Researcher: A tyrosine on a target loop meets both the backbone and a proline ring of the starting minibinder. The target is a peptidyl-prolyl cis-trans isomerase from Gammaproteobacteria.

Target sequence: MKQRYSSMPMYYKFDYAIRNESDEIVDSSAGGEVLSFVEGDGSMIAGLEKAFVGREVGDEFSVTVGPEEAYGWPQRQLIKTISRDMIQTDAEEIKVNMIFQIGSGTDSQVVKVVSVEKDGITVDGNHPLAGIALNFDIQVLEVRQVESDLI

Starting binder: MSLEEKLREIVKKAREYKKKGKNPVFAIFINRLGPIVYVVPDPENPEKIFFILIFPQKKEIFESLEELVEFLEKKFFKGSKFKIIIYEQ

Modelled complex:
């Protein structure tokens, strides 16, 4: 006898629209770009994953996911001012929004430039969507149990 | 163009840049909610490229494109179209 939490996770495939606070659609799956995830695989924001529990094909629902259950709040320790020497680039000029690697190998961190000053470059290692609440309209397209939650 | 085909183009471009002494990082956004793929050259080994896959709740690192593609194809429906945004420094 299999216990529920040791059994097969659910796979969901869905259409979506994301709305900003002005109720405008800022992203959607219109045009065939749909998303999917398996429960517990870590590939989807926690708040949205929770909203799918018990859903069935054809369900339509809306959910607002705050930063704590999405991409988190920005962490100040991931925003640093570093010397130009710490950035490996052949660019003639370092500009805001450029993306750089800091470190090497598996210790690499990818950061984005947020300001450039004479004495240093301020970079941000946070996820691009950190601090953002996401308003979803969802239509469930596929639901199935998956047995290969191993490997 | 499939995600795999776009990833192969980016890897080819990254290797061309490394031969010119350049080490760009490419960021590939798979839809707005999908994972981010960073294509990252190893500054200590000029011929080595890493792939950092950023999910909301985890990070995965791959040392080969083949492993990355296999992983992504297990996670997503085969043949799906994705919005792909590429940043180059």
């Amino acid at each position: 006898m299999k216990q529920r939490y040791s059994s097969m996770p659910m796979y969901y495939k869905f259409d979506y629209a994301i709305r900003n606070e002005s109720d405008e659609i800022v992203d959607s799956s219109a045009g065939g770009e749909v998303l999917s995830f398996v429960e517990g695989d870590g590939s989807m924001i926690a708040g949205l994953e929770k909203a799918f529990v018990g859903r069935e094909v054809g369900d339509e629902f809306s959910v607002t996911v705050g930063p704590e259950e999405a991409y988190g709040w920005p962490q100040r320790q991931l925003i640093k001012t570093i010397s130009r020497d710490m950035i490996q680039t052949d660019a003639e000029e370092i500009k805001v929004n450029m993306i750089f690697q800091i470190g090497s190998g598996t210790d690499s961190q990818v950061v984005k430039v947020v300001s450039v000053e004479k004495d240093g470059i301020t970079v941000d290692g946070n996820h691009p969507l950190a601090g953002i609440a996401l308003n979803f309209d969802i239509q469930v397209l596929e639901v199935r149990q998956v047995e290969s939650d191993l490997i | 163009m499939s995600l795999e085909e776009k990833l192969r183009e980016i890897v080819k471009k990254a290797r061309e840049y490394k031969k010119k002494g350049k080490n760009p990082v490419f960021a590939i956004f798979i839809n707005r909610l999908g994972p981010i793929v960073y294509v990252v050259p190893d500054p200590e080994n000029p011929e080595k490229i890493f792939f950092i896959l950023i999910f909301p709740q985890k990070k995965e690192i791959f040392e080969s494109l083949e492993e990355l593609v296999e992983f992504l194809e297990k996670k997503f429906f085969k043949g799906s179209k994705f919005k792909i945004i590429i940043y180059e420094q």

Modeller: That tyrosine is Y71. Every structure and binding effect here is computed, not measured. Substitutions are in the binder, and the residues they touch are the target's. Each variant is compared with the reference, the best design so far.

Researcher: What about E44R+K83M+Y87L? Loop residue E44 touches S104; on the last strand, K83 bonds to D27 and S28, and Y87 meets I99.

Modeller: It is predicted to diminish binding greatly, with no reliable placement. Losing a salt bridge and an aromatic contact may both matter.

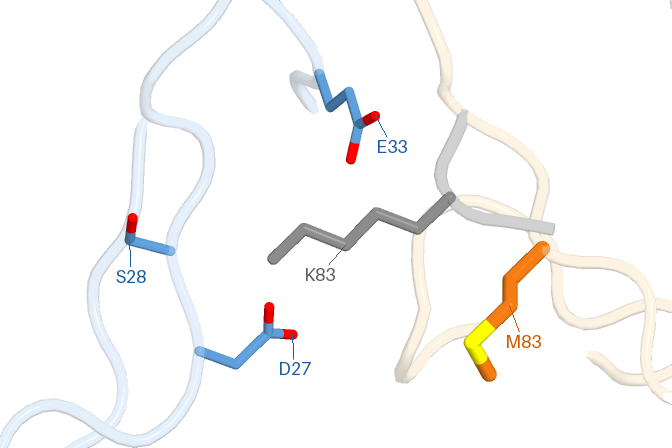
K83M laid onto the earlier pose near target D27, S28 and E33, with the old side chain gray, the new orange and target residues blue. Each close-up shows one of several predicted models, with close polar atoms joined by dashes; some don't hold up in repeat predictions, and the text doesn't count them.

Researcher: And Y38A alone? This second-strand tyrosine rests against V110.

Modeller: The variant is far inferior by the score, and its position is uncertain. Alanine probably leaves a hydrophobic surface uncovered.

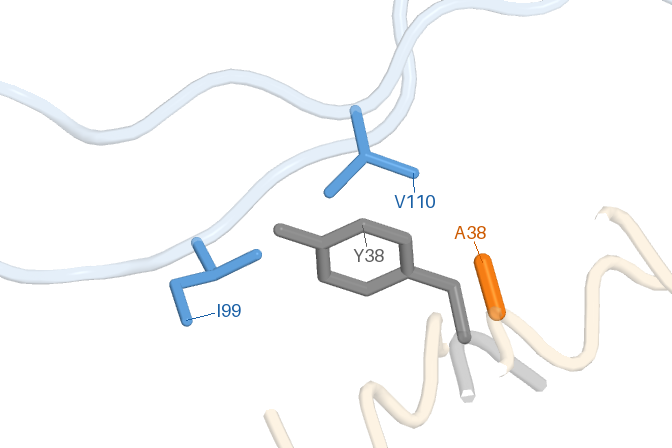
Y38A near target I99 and V110.

Researcher: F50H+I52V+Q89E? On the third strand, F50 meets G105 and I52 grazes S108 and V110; terminal Q89 touches F100.

Modeller: The calculation disfavors it and finds no dependable arrangement. Added polarity or lost bulk could be responsible.

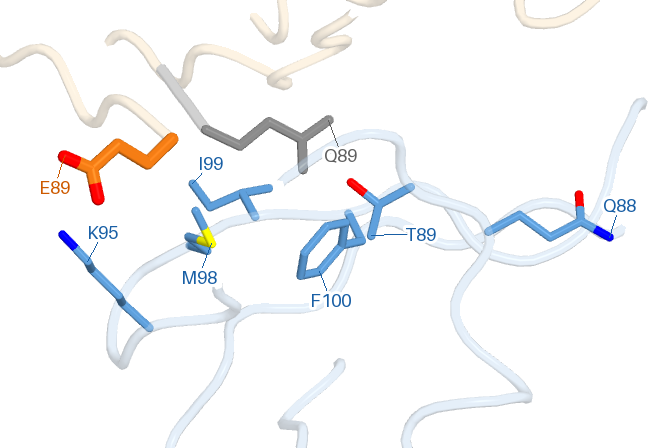
Q89E near target M98, I99 and F100.

Researcher: What does E44D do, shortening the acid beside S104?

Modeller: The score is essentially unchanged. Aspartate only brushes S104, suggesting that this contact contributes little.

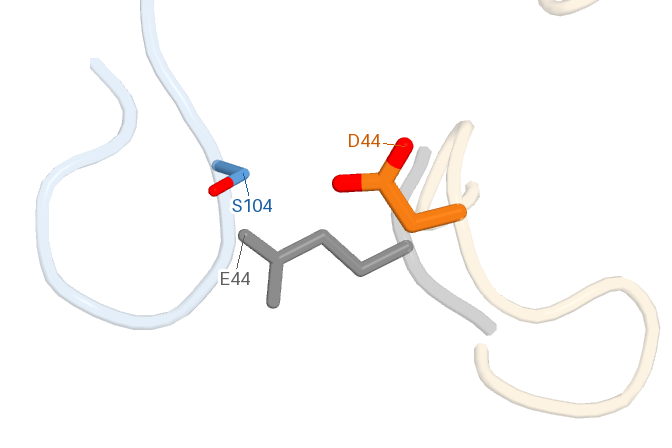
E44D beside target S104.

Researcher: I36V+E44Q+K58M? Strand residue I36 covers H127 and P128, E44 meets S104, and K58 hydrogen-bonds to the D41 backbone.

Modeller: Predicted binding holds level. All three contacts fade, but binder I52 and F55 gain packing, perhaps compensating.

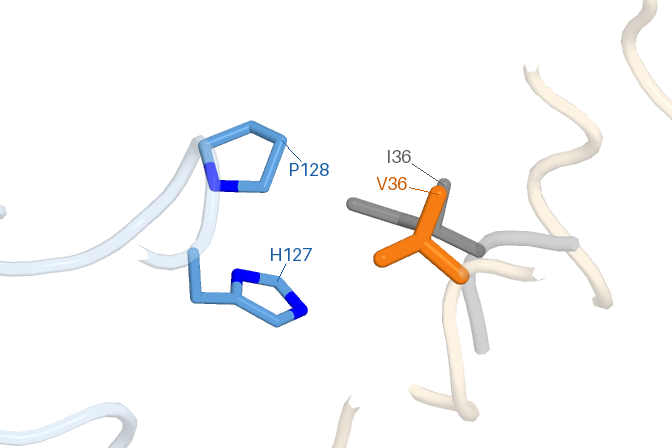
I36V beside target H127 and P128.

Researcher: P56S+K58R? The loop proline nestles among S43, M44, I45 and Y71, while K58 meets D41 and G42.

Modeller: The calculation has no preference. Serine skims Y71 and arginine holds nothing steadily, but the binder shifts and gains backbone hydrogen bonds to Q101 and S36. The proline appears replaceable.

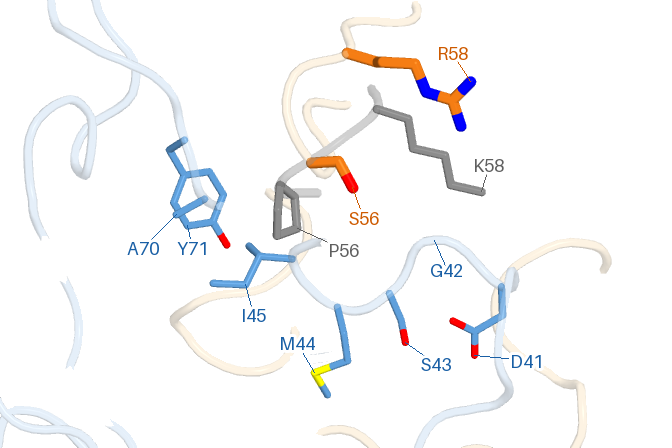
P56S and K58R near target D41, G42, S43 and Y71.

Researcher: N23Q+I36A+P56A? Loop residue N23 grazes Q88, I36 covers H127 and P128, and P56 adjoins Y71.

Modeller: This is a poorer predicted binder, without a trustworthy pose. Trimming two hydrophobic side chains together may remove too much packing.

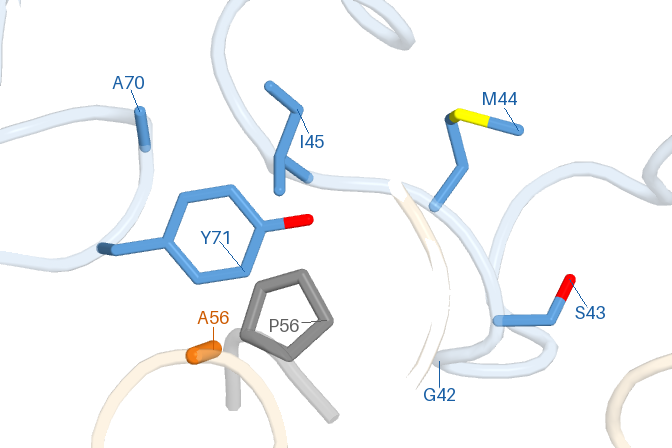
P56A near target S43, M44, I45 and Y71.

Researcher: F55K+I61V+K75I? Strand residues F55 and I61 touch S43 and T106, and helical K75 makes a backbone hydrogen bond with S36.

Modeller: It scores about the same. The binder shifts, positions 55 and 61 keep only glancing contacts, and I75 meets D41. A new salt bridge from binder K81 to target E33 may offset the losses.

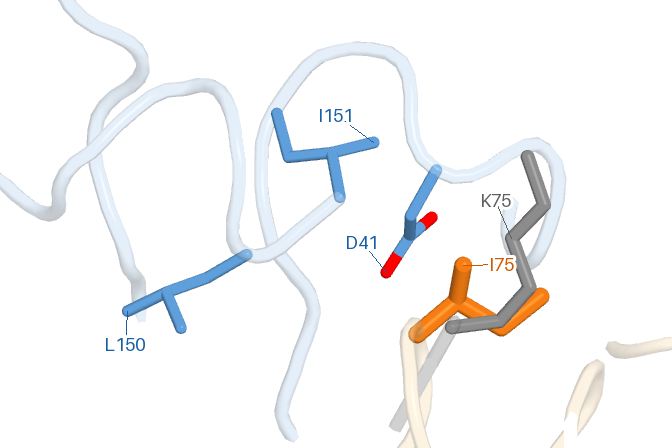
K75I near target D41, with the old binder laid onto the new pose.

Researcher: What about Q89N, shortening the amide against F100?

Modeller: It is predicted to bind more tightly and becomes the reference. Asparagine touches M98 and hydrogen-bonds to the I99 backbone. Its shorter reach seems to suit that strand, although three hydrogen bonds disappear elsewhere.

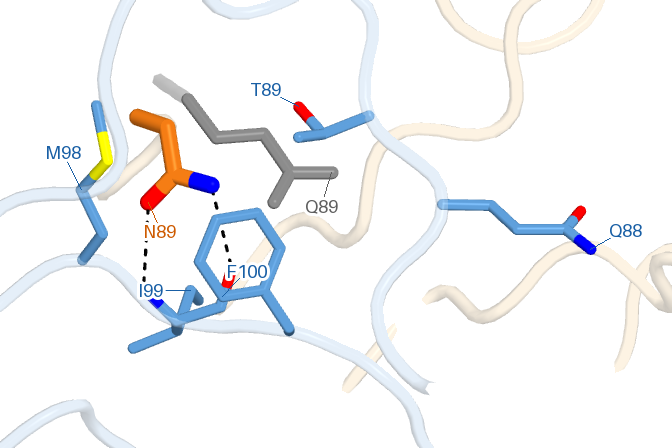
Q89N near target M98, I99 and F100.

Researcher: K22F+R32K? These loop residues touch D90 and D27 respectively, R32 through a salt bridge.

Modeller: Predicted binding hardly moves. Phenylalanine still meets D90, and lysine trades the salt bridge for a backbone hydrogen bond, possibly an even exchange.

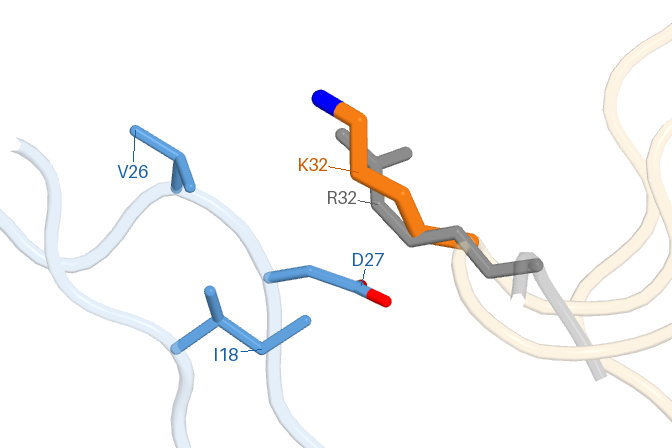
R32K near target I18, V26 and D27.

Researcher: F50L+P56E? F50 now lies against G105 and S108, and P56 against I45 and Y71.

Modeller: The calculation favors the pair, making it the reference. Leucine makes only light contact, and glutamate nothing lasting. However, the binder shifts, and its N31 hydrogen-bonds to S43 and the S36 backbone. The gain may come from that repositioning; neither substitution earns separate credit.

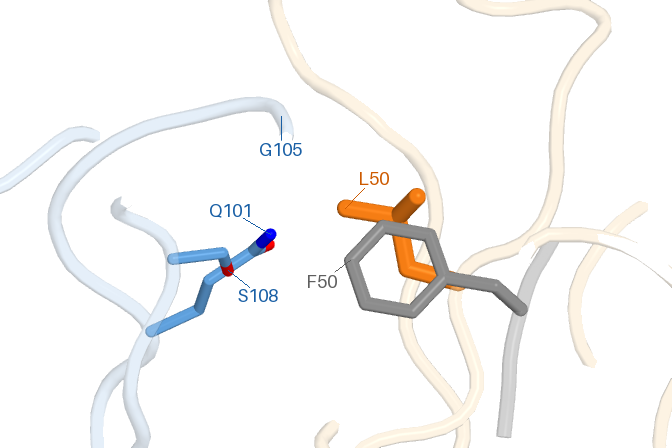
F50L near target Q101, G105 and S108.

Researcher: N31D+F77P? N31 makes those hydrogen bonds, and loop residue F77 sits against Y11, V38 and D41.

Modeller: Weaker binding is predicted. Aspartate merely grazes L35, and proline S43. Aspartate lacks the amide's hydrogen-bond donor and proline lacks the aromatic surface, so either could explain it.

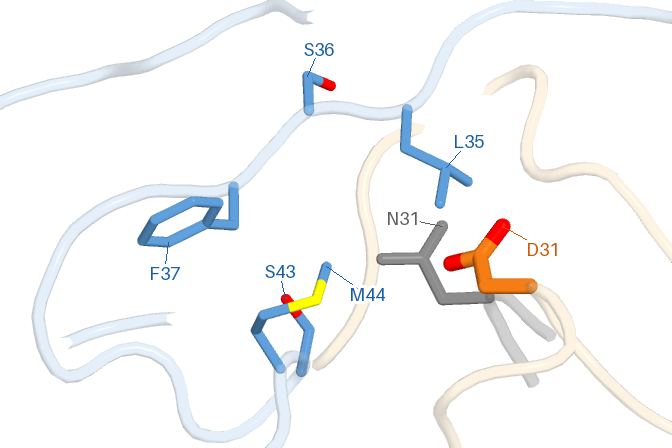
N31D near target L35, S36 and S43.

Researcher: D42A+F76W? Loop residue D42 brushes S104 and G105, and F76 covers G42 and S43.

Modeller: It ties with the reference by the score. Alanine loses contact, while tryptophan hydrogen-bonds to the S43 backbone. Binder N31 loses its bonds, perhaps cancelling that gain.

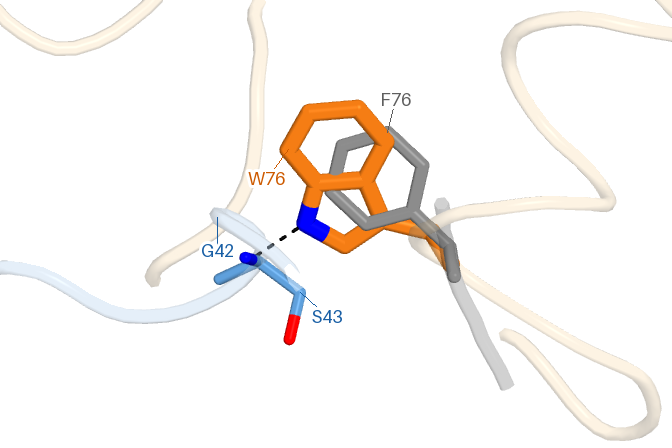
F76W near target G42 and S43, with the old binder laid onto the new pose.

Researcher: V25F+R32Y+E44Q? First-strand V25 meets I99, F100 and V110, R32 pairs with D27, and E44 hydrogen-bonds to S104.

Modeller: The calculation strongly disfavors it. F25 and Q44 keep the same partners, but tyrosine cannot form the salt bridge, and binder N31 loses its bond to S36. The lost charge is a plausible cause, as is crowding by phenylalanine.

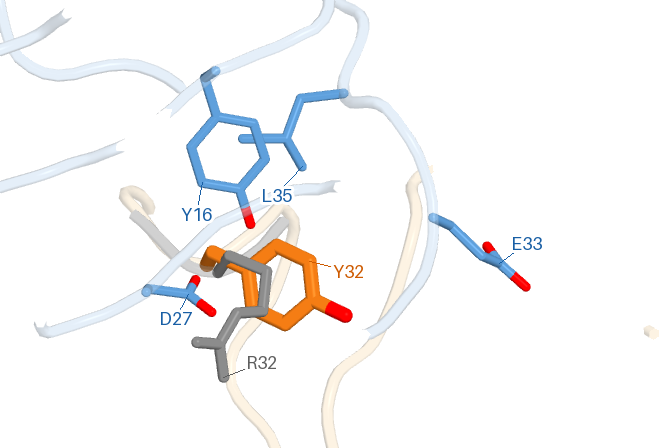
R32Y near target Y16, D27 and L35.

Researcher: Y38F+N89H? Y38 rests on V110, and N89 bonds to the I99 backbone.

Modeller: That gives a much poorer predicted binder. Phenylalanine retains V110, while histidine touches I99 without the hydrogen bond. That lost bond may matter, but so may the missing tyrosine hydroxyl.

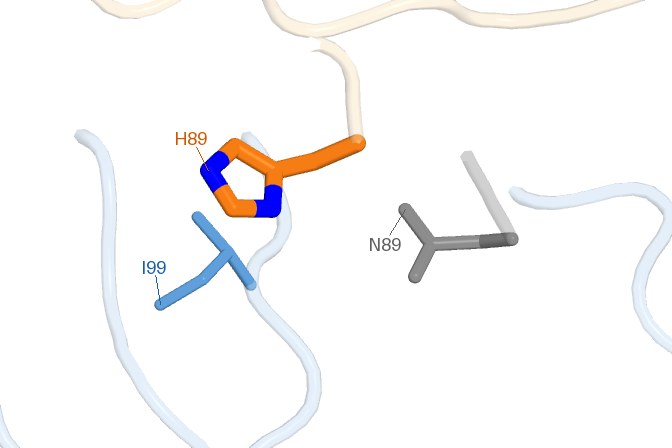
N89H beside target I99, with the old binder laid onto the new pose.

Researcher: And Y38M alone, putting a flexible chain against V110?

Modeller: It is predicted to bind far more weakly, with no convincing placement. Hydrophobicity alone seems insufficient; the site probably needs tyrosine's shape.

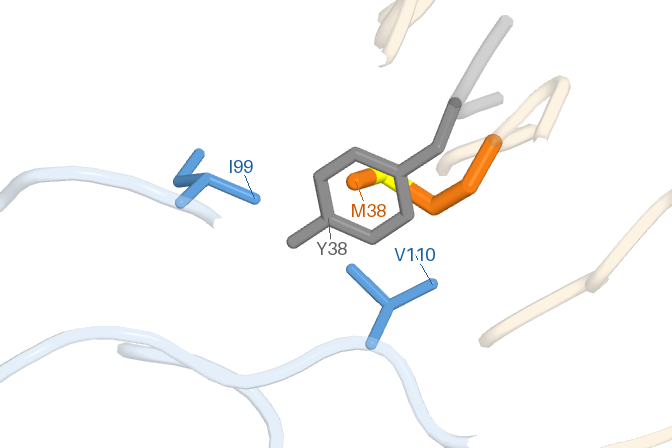
Y38M near target I99 and V110.

Researcher: I54L+K59R+K83E? Among these strand residues, I54 and K83 currently lack steady partners, and K59 bonds to the S108 backbone.

Modeller: The combination is predicted to boost binding and becomes the reference. Leucine reaches H127, arginine skims S108 and Q109, and E83 stays unengaged. Binder D42 and Q57 gain hydrogen bonds to the G105 and E68 backbones. Leucine's different branching may improve the fit, though its share is unknown.

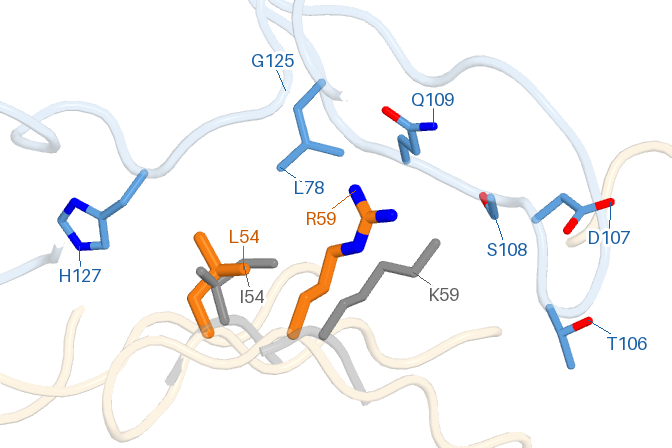
K59R and I54L near target S108, Q109 and H127.

Researcher: P41R+F55Y+F77P? Strand residue P41 has a backbone hydrogen bond with Q101, F55 touches G42, and F77 meets Y11, V38 and D41.

Modeller: By the score, it is greatly inferior. Arginine preserves the backbone bond, but Y55 and P77 both disengage, suggesting that lost aromatic packing is costly.

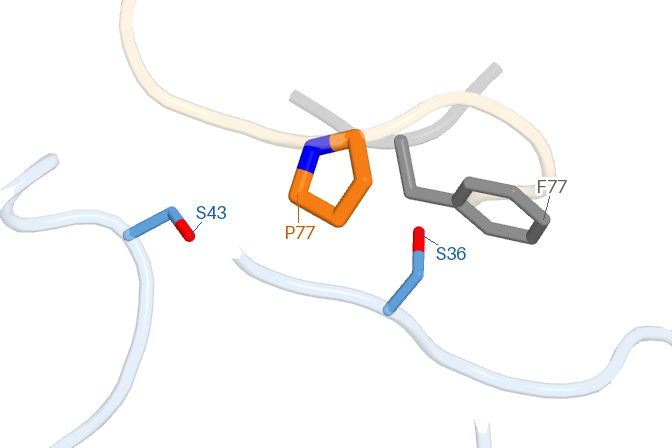
F77P near target S36 and S43, with the old binder laid onto the new pose.

Researcher: And P41R+F77P, changing the same Q101 and Y11 contacts while keeping F55?

Modeller: It is also disfavored by the calculation, though less severely, which implicates F55Y in the larger drop. R41 keeps its bond, P77 is detached, and binder N31 loses both hydrogen bonds. Every variant containing F77P scores lower, but none isolates it.

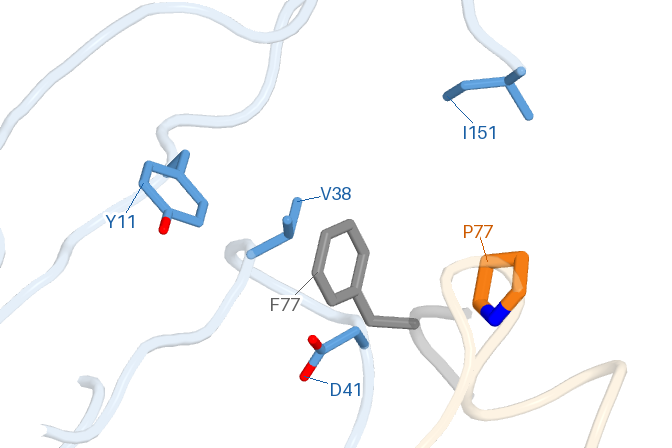
F77P near target Y11, V38 and D41.

Researcher: Which design is best overall?

Modeller: The one carrying Q89N, F50L+P56E and I54L+K59R+K83E. It is far superior to the start by the score, with a confidently predicted interface.

Final binder: MSLEEKLREIVKKAREYKKKGKNPVFAIFINRLGPIVYVVPDPENPEKILFILLFEQKREIFESLEELVEFLEKKFFKGSKFEIIIYEN

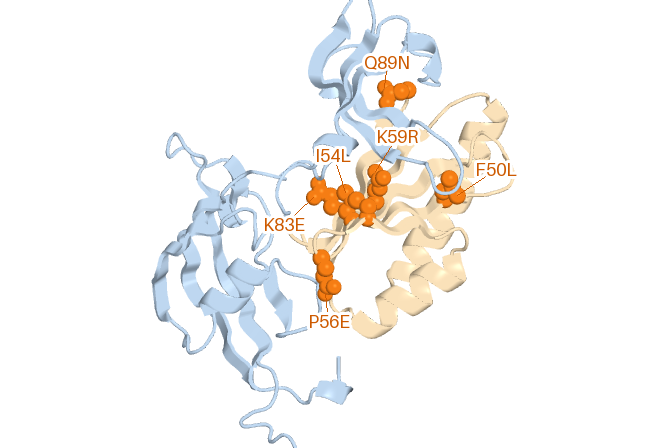
The final complex, with the target pale blue, the binder pale orange and side chains that differ from the start as orange spheres.

Researcher: What does this target want from a binder?

Modeller: The predictions favor hydrophobic cover for the target's I99, F100 and V110, supplied by binder V25, Y87 and especially Y38, with a short amide at 89 reaching the I99 backbone. Those at 38 and 89 are the best-supported choices, since single substitutions back them.

Less directly, they favor aliphatic side chains at binder 36 and 54 against target H127, and phenylalanine at 55 and 77 against G42 and Y11. An amide at 31 suits target S36 and S43, and a positive charge at 32 suits D27. Binder L33 stays against L35, M44 and F136 and bonds to Y71, though no variant probes it.

Position 44 tolerates a shorter acid, and 56 need not be proline. The predictions argue against replacing Y38 and, more tentatively, against proline at 77, tyrosine at 32 or 55, and histidine at 89.